Researcher: The target is a Sel1 repeat family protein from *Acinetobacter*, and the starting binder is a nanobody.

Target sequence: MASKQEDASAQNALGIIYLRGLGGDKDLSKGEYYYRLAANKNHENAQLQLALILLNSKKSNNLKEAKEWLEKASLNGNIEAKDKLREIENK
Starting binder sequence: QVQLVESGGGSVQAGGSLRLSCAASGKDFSDLIIGWFRQAPGKEREGVAALLSVLGEPYYADSVKGRFTVSLDNAKNTVYLQMNSLKPEDTALYYCAAFLQEPSKTISGSDKEYWGQGTQVTVSA

Structure prediction before any mutation:
Amino acid sequence: MASKQEDASAQNALGIIYLRGLGGDKDLSKGEYYYRLAANKNHENAQLQLALILLNSKKSNNLKEAKEWLEKASLNGNIEAKDKLREIENK
Amino acid sequence: QVQLVESGGGSVQAGGSLRLSCAASGKDFSDLIIGWFRQAPGKEREGVAALLSVLGEPYYADSVKGRFTVSLDNAKNTVYLQMNSLKPEDTALYYCAAFLQEPSKTISGSDKEYWGQGTQVTVSA
């Protein structure tokens, strides 16, 4: 069995694979699904990517959730997430 | 920095086989997702197969599933695409690509993916 960190890395990679269509057709729903699994396991890139997906939806509940994921990704050292959070908060 | 060198393209008749190679240099591929893409004339580039190097787990487009196999040779730092039962519709320029799993850990956020130059595969009826 892979460790928790290895599982999160694999799930982040599956998010990339499906979102970018690396193994075939793009599947945005599966990409989001795997990013969410990894984000819940504290994977900082997946937290950033999930937040970006949620921001694109423009729903108010999704905006709150996206900000929470950006905060977590920033605490985990993701510089892009920190910059994005600052951008949102200056509005 | 990752450099990718492709080889193994060529011309075959339908039903034939080819094996493409993608040699990676400059980085341990344990951080990489390695994929094969193709682009036929007048069509958009499409994903063919991917390998999640950490787990060795392959992913395939439905159109090639059962006919193509992606594999990794750690000793040669090389990923292969074995293409069997080739069809004319497999004719395309085939690209190897590598994607970082954790791009936030790089100095440059713009260097999240690397592409080879492509190798031509032509399948005649």

Both the complexes and the verdicts on binding discussed here are computed from models of target and binder together, not measured. Numbering residues sequentially along each chain, what happens with L100→A + E113→K in CDR3?

Modeller: In the starting model, binder L100 only grazes target I16, while binder E113 forms a salt bridge with target R20. The variant is predicted to bind worse, so the starting design stays the best so far. Its placement is too uncertain to read new contacts. A likely reason is charge: lysine at 113 would face R20 with the same sign. The pair leaves the share of L100→A open.

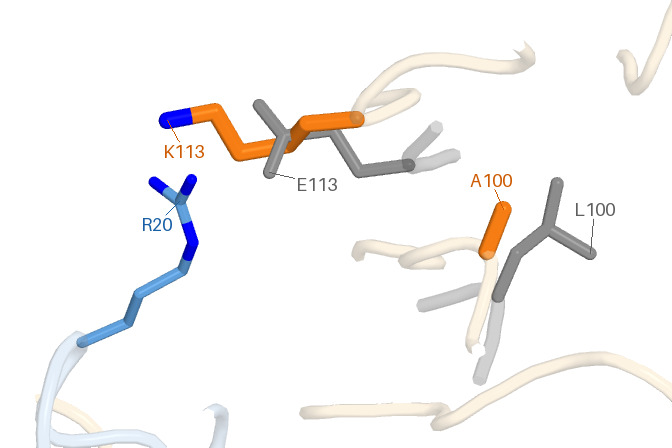
Close-up of L100→A + E113→K near target R20, with the old side chains gray, the new ones orange and the target's residue blue. Throughout, dashed lines are the polar contacts of just the one model drawn; the description keeps to bonds found in a majority of the models.

Researcher: Next is A50→W + K105→N, again on the starting design. What do those two residues do?

Modeller: A50, in CDR2, packs against target L22. K105, in CDR3, lightly touches target E44. Predicted affinity falls sharply, and the substitutions are not kept. No reliable placement emerges, so the new contacts are unknown. Tryptophan is far bulkier than alanine and may not fit against L22, though K105→N could also contribute.

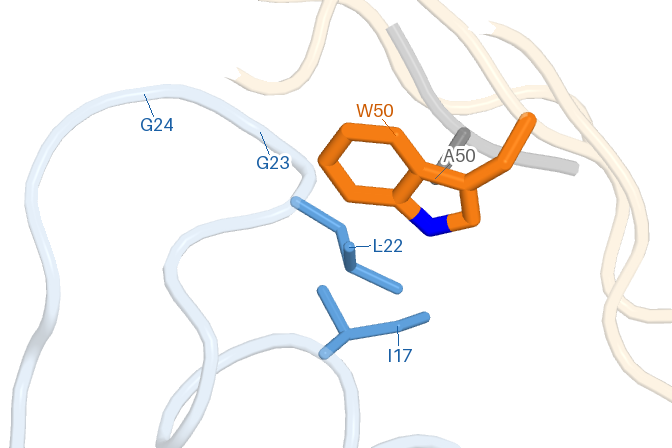
Close-up of A50→W with target I17, L22, G23 and G24.

Researcher: What about going smaller at that position, with A50→G + S104→A?

Modeller: A50 is still the residue on L22, and S104 in CDR3 makes slight contact with target E44 and N78. This variant is predicted to destabilize the complex, though not as drastically as the tryptophan one. The starting design remains in place. Again the model does not settle on a clear arrangement. Glycine has no side chain to offer L22, which may cost some packing, but the two substitutions are not separated.

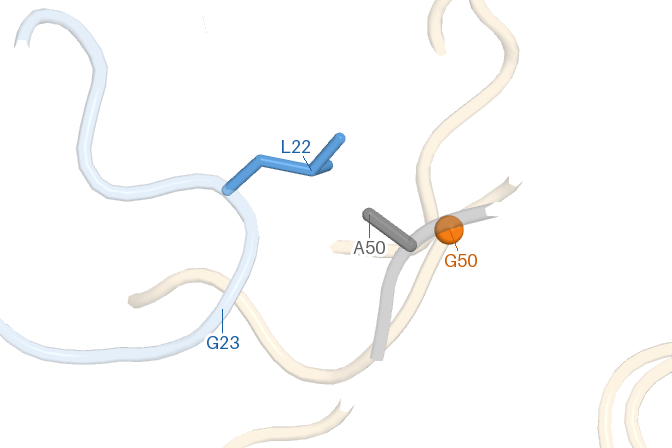
Close-up of A50→G with target L22 and G23.

Researcher: Now E57→I in CDR2 + Q101→N in CDR3. Does either residue touch the target?

Modeller: E57 has no steady contact. Q101 packs on target A13, and its backbone hydrogen-bonds to N12. The variant is predicted to bind better and becomes the best design so far, so both substitutions carry forward. I57 still touches nothing steadily. N101 keeps the old contacts, and its side chain adds hydrogen bonds to the backbone of S9 and A13 and to the side chains of S9 and N12. The short, polar amide seems well suited to this polar patch, although the pair does not prove that N101 alone brings the gain.

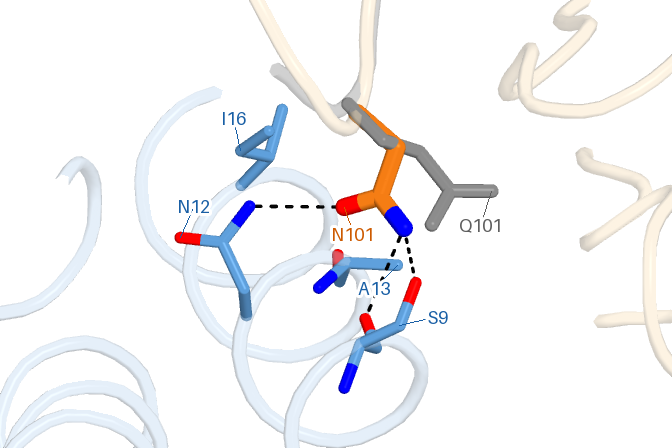
Close-up of Q101→N with target S9, N12, A13 and I16.

Researcher: On that design, consider P103→K + S108→L, both in CDR3.

Modeller: P103 packs on target N45, and S108 brushes E80. Predicted affinity falls, and the best design so far is unchanged. K103 only skims E44, and L108 has no steady contact. Nearby, K105 loses its packing on E44 and its hydrogen bonds to the backbone of N76 and I79. Lysine's opposite charge to E44 does not yield a salt bridge here, so it may not repay the lost packing on N45.

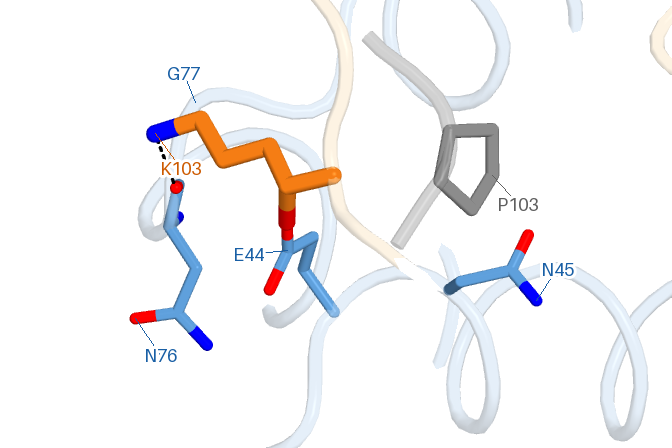
Close-up of P103→K with target E44, N45, N76 and G77.

Researcher: And F99→Y + E102→P, also in CDR3?

Modeller: F99 packs on target I16, R20 and L22. E102 hydrogen-bonds to S9 and H43 and packs on H43. The variant is predicted to bind worse and is set aside. Y99 keeps all three of the old packing partners, but P102 merely grazes H43. N101 also loses its backbone bond to N12 and its side-chain bond to the backbone of A13, and K105 no longer packs on E44. Proline's side chain cannot hydrogen-bond as glutamate's does, a plausible part of the loss.

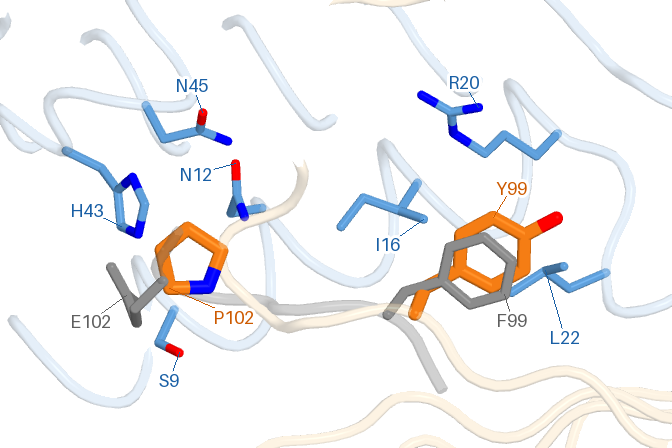
Close-up of F99→Y + E102→P with target S9, N12, I16, R20, L22, H43 and N45.

Researcher: Then I33→V in CDR1 + D111→I in CDR3, still on the design with I57 and N101?

Modeller: I33 packs on target A13, I16, I17 and L22, while D111 has no steady contact. The pair is predicted to stabilize the complex, making this the best design so far, with both substitutions retained. V33 packs only on A13 and I17, and I111 still makes no steady contact. Elsewhere, K105 gains packing on N78 and S108 a hydrogen bond to D83, while E102 comes close to the like-charged E44. These contacts do not show which substitution helps, or why.

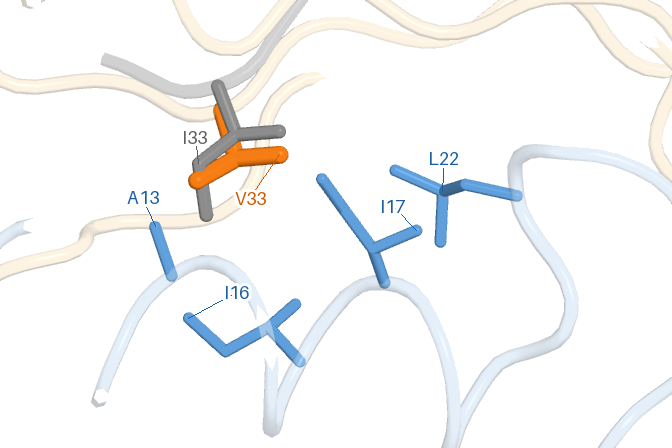
Close-up of I33→V with target A13, I16, I17 and L22.

Researcher: A single substitution next: I107→P in CDR3.

Modeller: I107 lightly touches target I79. Predicted affinity falls, so I107 stays. P107 touches I79 just as lightly, and binder L52 gains packing on L14 and I17. K105, however, loses its packing on E44 and N78 and its side-chain bond to the backbone of N76. Proline restricts the backbone, which may disturb the way this loop presents K105.

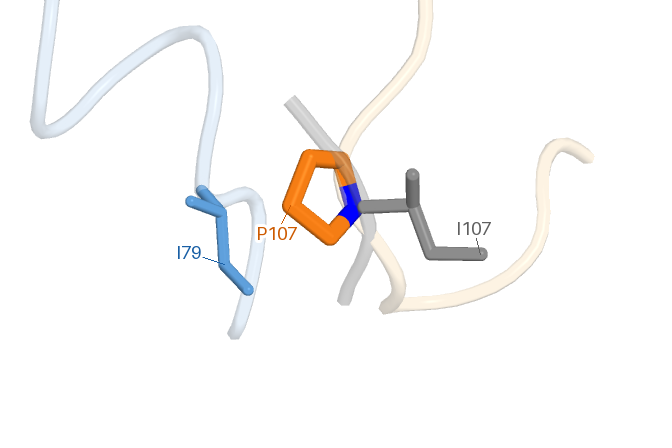
Close-up of I107→P with target I79.

Researcher: What if proline goes into CDR1 instead, as V33→P + P103→T?

Modeller: V33 packs on A13 and I17, and P103 on N45. The variant is predicted to bind far worse and is not adopted. P33 actually packs on more residues: A13, I16, I17 and L22. T103 has no steady contact. There are new hydrogen bonds from D31 to S9 and from S110 to E80, and L52 now packs on L14. Against that, N101 loses its side-chain bonds to S9, both to its backbone and to its side chain, and its own backbone bond to N12. Losing those polar contacts may outweigh the added packing.

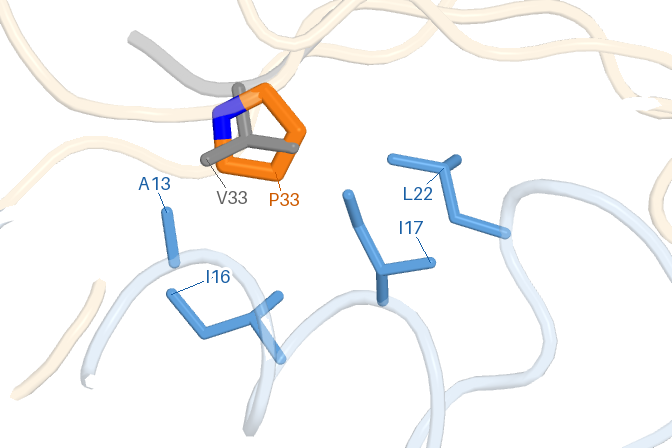
Close-up of V33→P with target A13, I16, I17 and L22.

Researcher: F99→Y returns, this time with K112→L. What is K112 doing?

Modeller: K112 forms a salt bridge with target E80, and F99 packs on I16, R20 and L22. This variant is predicted to destabilize the complex, leaving the best design so far as it was. Y99 again preserves the packing of F99. L112 only skims N45 and Q49, and K105 loses its packing on N78 and its backbone bond with I79. Small packing gains appear at V33, A50 and L55. An uncharged leucine cannot replace the salt bridge, which probably contributes to the drop.

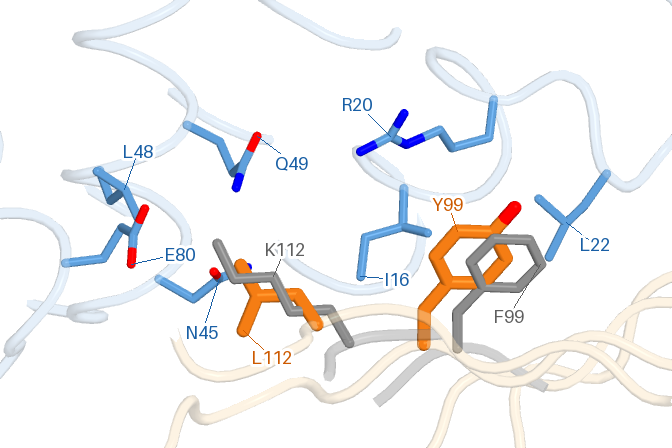
Close-up of F99→Y + K112→L with target I16, R20, L22, N45, L48, Q49 and E80.

Researcher: P103→L alone would test a larger hydrophobic side chain over N45.

Modeller: P103 is packed on N45 at this point. With leucine there, predicted affinity falls, and P103 is retained. L103 packs on H43 instead, E102 loses its hydrogen bond to and packing on H43, and K105 loses its packing on E44. The bulkier leucine may be displacing E102 from H43.

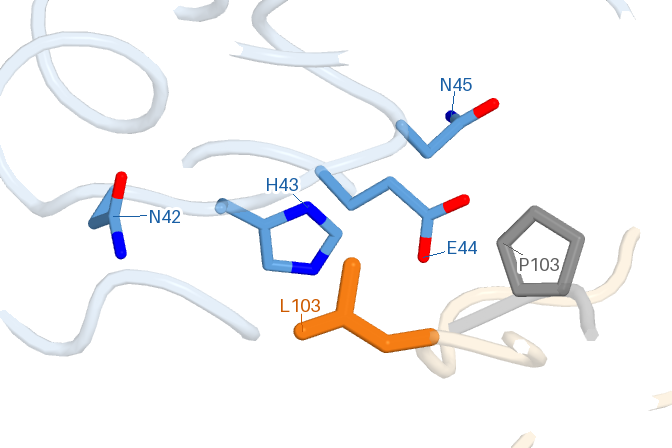
Close-up of P103→L with target N42, H43, E44 and N45, the old binder laid onto the new pose.

Researcher: Consider G35→F in CDR1 + A50→I in CDR2.

Modeller: G35 just reaches target L22, and A50 packs on it. The variant is predicted to bind much worse, and neither substitution is kept. The complex cannot be placed reliably. Both changes add bulk close to L22, so crowding is a reasonable suspicion, with the blame undivided.

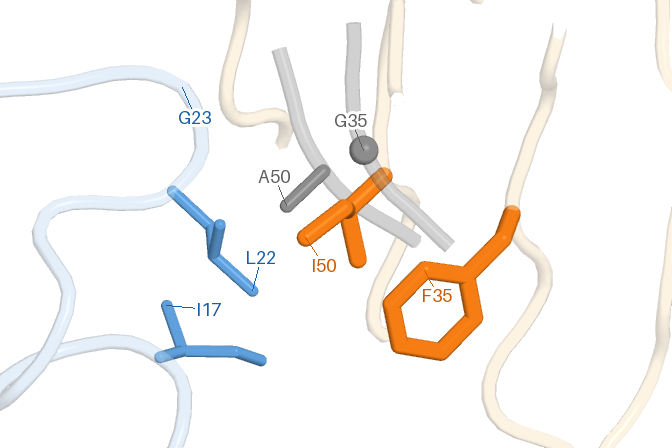
Close-up of G35→F + A50→I with target I17, L22 and G23.

Researcher: And F99→V + T106→P?

Modeller: F99 packs on I16, R20 and L22, and T106 slightly touches I79. Predicted affinity drops steeply; the best design so far holds. No trustworthy arrangement shows what V99 or P106 contacts. Valine is smaller and has no aromatic ring, so it probably covers less of that patch, but T106→P may share responsibility.

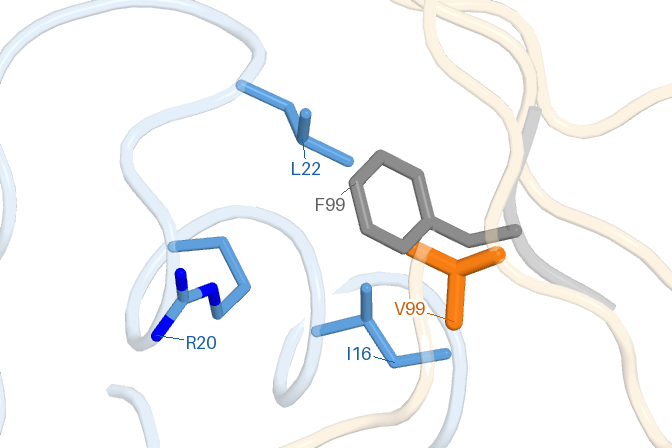
Close-up of F99→V with target I16, R20 and L22.

Researcher: L52→F + K105→R keeps the charge at 105 and adds a ring at 52. What is there beforehand?

Modeller: L52 packs on A13. K105 packs on E44, G77 and N78, its side chain bonds to the backbone of N76, and its backbone pairs with that of I79. The variant is predicted to bind worse and is dropped. F52 packs on S9, A10 and A13, and R105 gains a salt bridge with E44 but loses the other K105 contacts. E102 also moves away from H43 and E44. One salt bridge may not make up for so many lost contacts, despite the wider packing at 52.

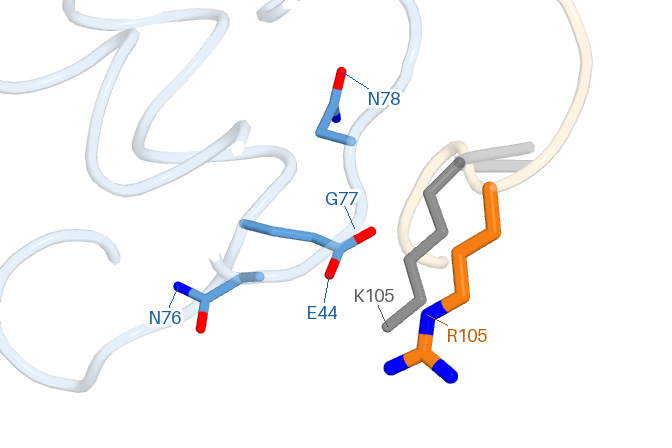
Close-up of K105→R with target E44, N76, G77 and N78.

Researcher: Does K112→L behave differently on its own?

Modeller: K112 still has its salt bridge with E80. Alone, the substitution is predicted to weaken binding greatly, so K112 remains. The new contacts cannot be resolved. Loss of the charge pair is the likeliest cause, since leucine is uncharged. Why the fall is larger than when F99→Y accompanies it is not explained by the contacts.

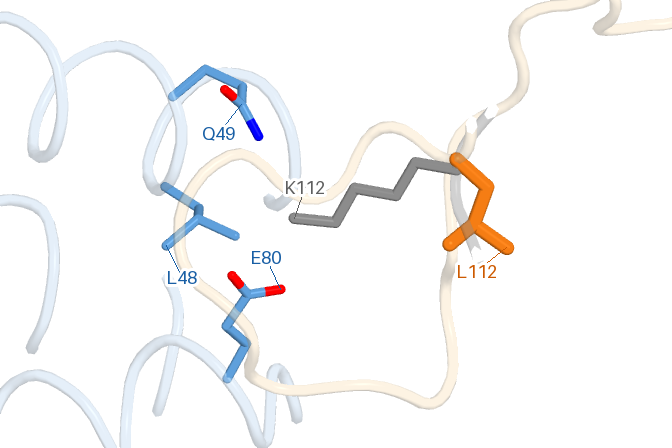
Close-up of K112→L with target L48, Q49 and E80, the variant laid onto the earlier design's pose.

Researcher: Now L52→Y by itself.

Modeller: L52 packs on A13 alone. The variant is predicted to bind better, so Y52 joins the best design so far. It packs on S9, A10 and A13, and V33 gains packing on I16, while N101 loses its bond to the S9 side chain. The larger aromatic side chain probably helps by covering more of the surface.

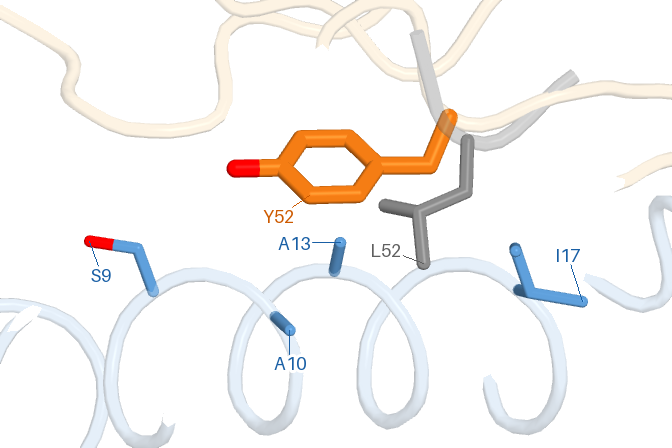
Close-up of L52→Y with target S9, A10, A13 and I17.

Researcher: Is the hydroxyl needed? Y52→F + S108→P touches on that.

Modeller: Y52 packs on S9, A10 and A13, and S108 hydrogen-bonds to D83. Predicted affinity falls, and both original residues stay. F52 keeps the same packing, and N101 regains its bond to S9. P108 only grazes I79 and D83. Losing the serine's hydrogen bond is one plausible cause, but the tyrosine hydroxyl may matter too; this pair cannot tell them apart.

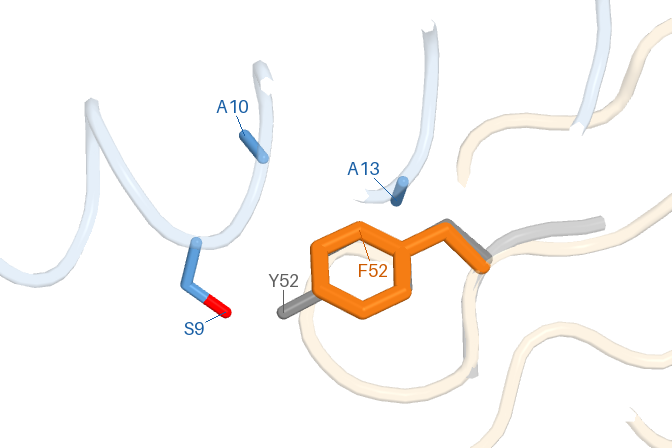
Close-up of Y52→F with target S9, A10 and A13.

Researcher: And P103→G + G109→S?

Modeller: P103 packs on N45, while G109 slightly touches E80. The variant is predicted to bind worse and is not carried forward. G103 makes a backbone hydrogen bond to E44, and S109 touches E80 no more firmly than before. K105 loses its packing on N78 and its backbone bond with I79. Glycine has no side chain to pack on N45, which may add to the loss.

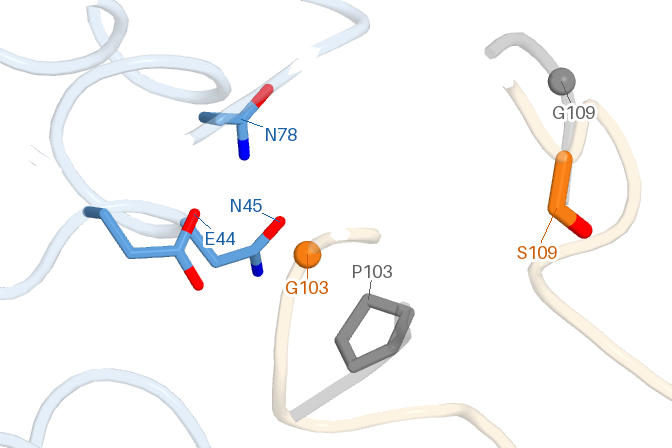
Close-up of P103→G + G109→S with target E44, N45 and N78.

Researcher: Which design stands as the overall best?

Modeller: The one with Y52, which also carries V33, I57, N101 and I111. It is predicted to bind far better than the starting design, with moderate confidence in its modelled interface.

Final binder sequence: QVQLVESGGGSVQAGGSLRLSCAASGKDFSDLVIGWFRQAPGKEREGVAALYSVLGIPYYADSVKGRFTVSLDNAKNTVYLQMNSLKPEDTALYYCAAFLNEPSKTISGSIKEYWGQGTQVTVSA

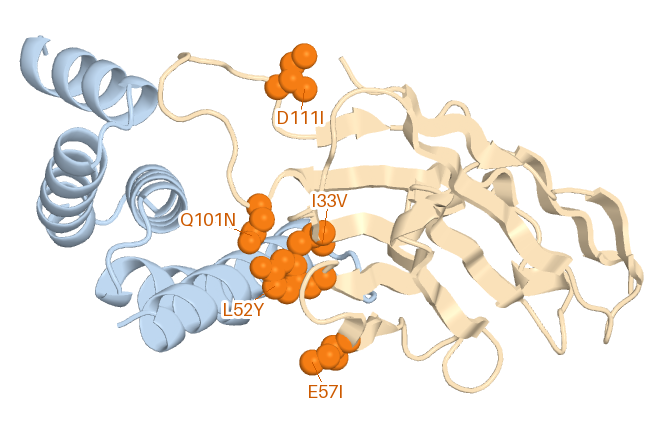
The whole final complex, target pale blue and binder pale orange, with the side chains that differ from the start shown as orange spheres.

Researcher: What, then, does this target want from a binder?

Modeller: The predictions favor a hydrophobic centre ringed by well-matched polar and charged contacts. At 52, a broad aromatic side chain suits S9, A10 and A13; tyrosine is the supported choice, with phenylalanine unresolved. At 50, small alanine suits L22: glycine, isoleucine and tryptophan all appear in poorer variants, though always with a partner. At 99, phenylalanine covers I16, R20 and L22. Tyrosine keeps that packing, but its own effect is never isolated, and valine looks risky. Valine at 33 is compatible with the best design, while proline there comes with a large predicted loss.

Around that centre, N101 offers compact hydrogen bonding to S9, N12 and A13. K112 should keep its positive charge for E80, the clearest charge lesson because leucine fails there even alone. E113 likely needs its negative charge for R20. K105 favors lysine's mix of packing and hydrogen bonds over arginine's single salt bridge, with the caveat that arginine was paired. P103 is best left as proline on N45: leucine alone is predicted to be worse, and lysine, threonine and glycine all sit in weaker variants. Keep I107 as well, and treat new prolines in CDR3 with caution. Above all, the predictions advise against trading an established contact network for one extra contact.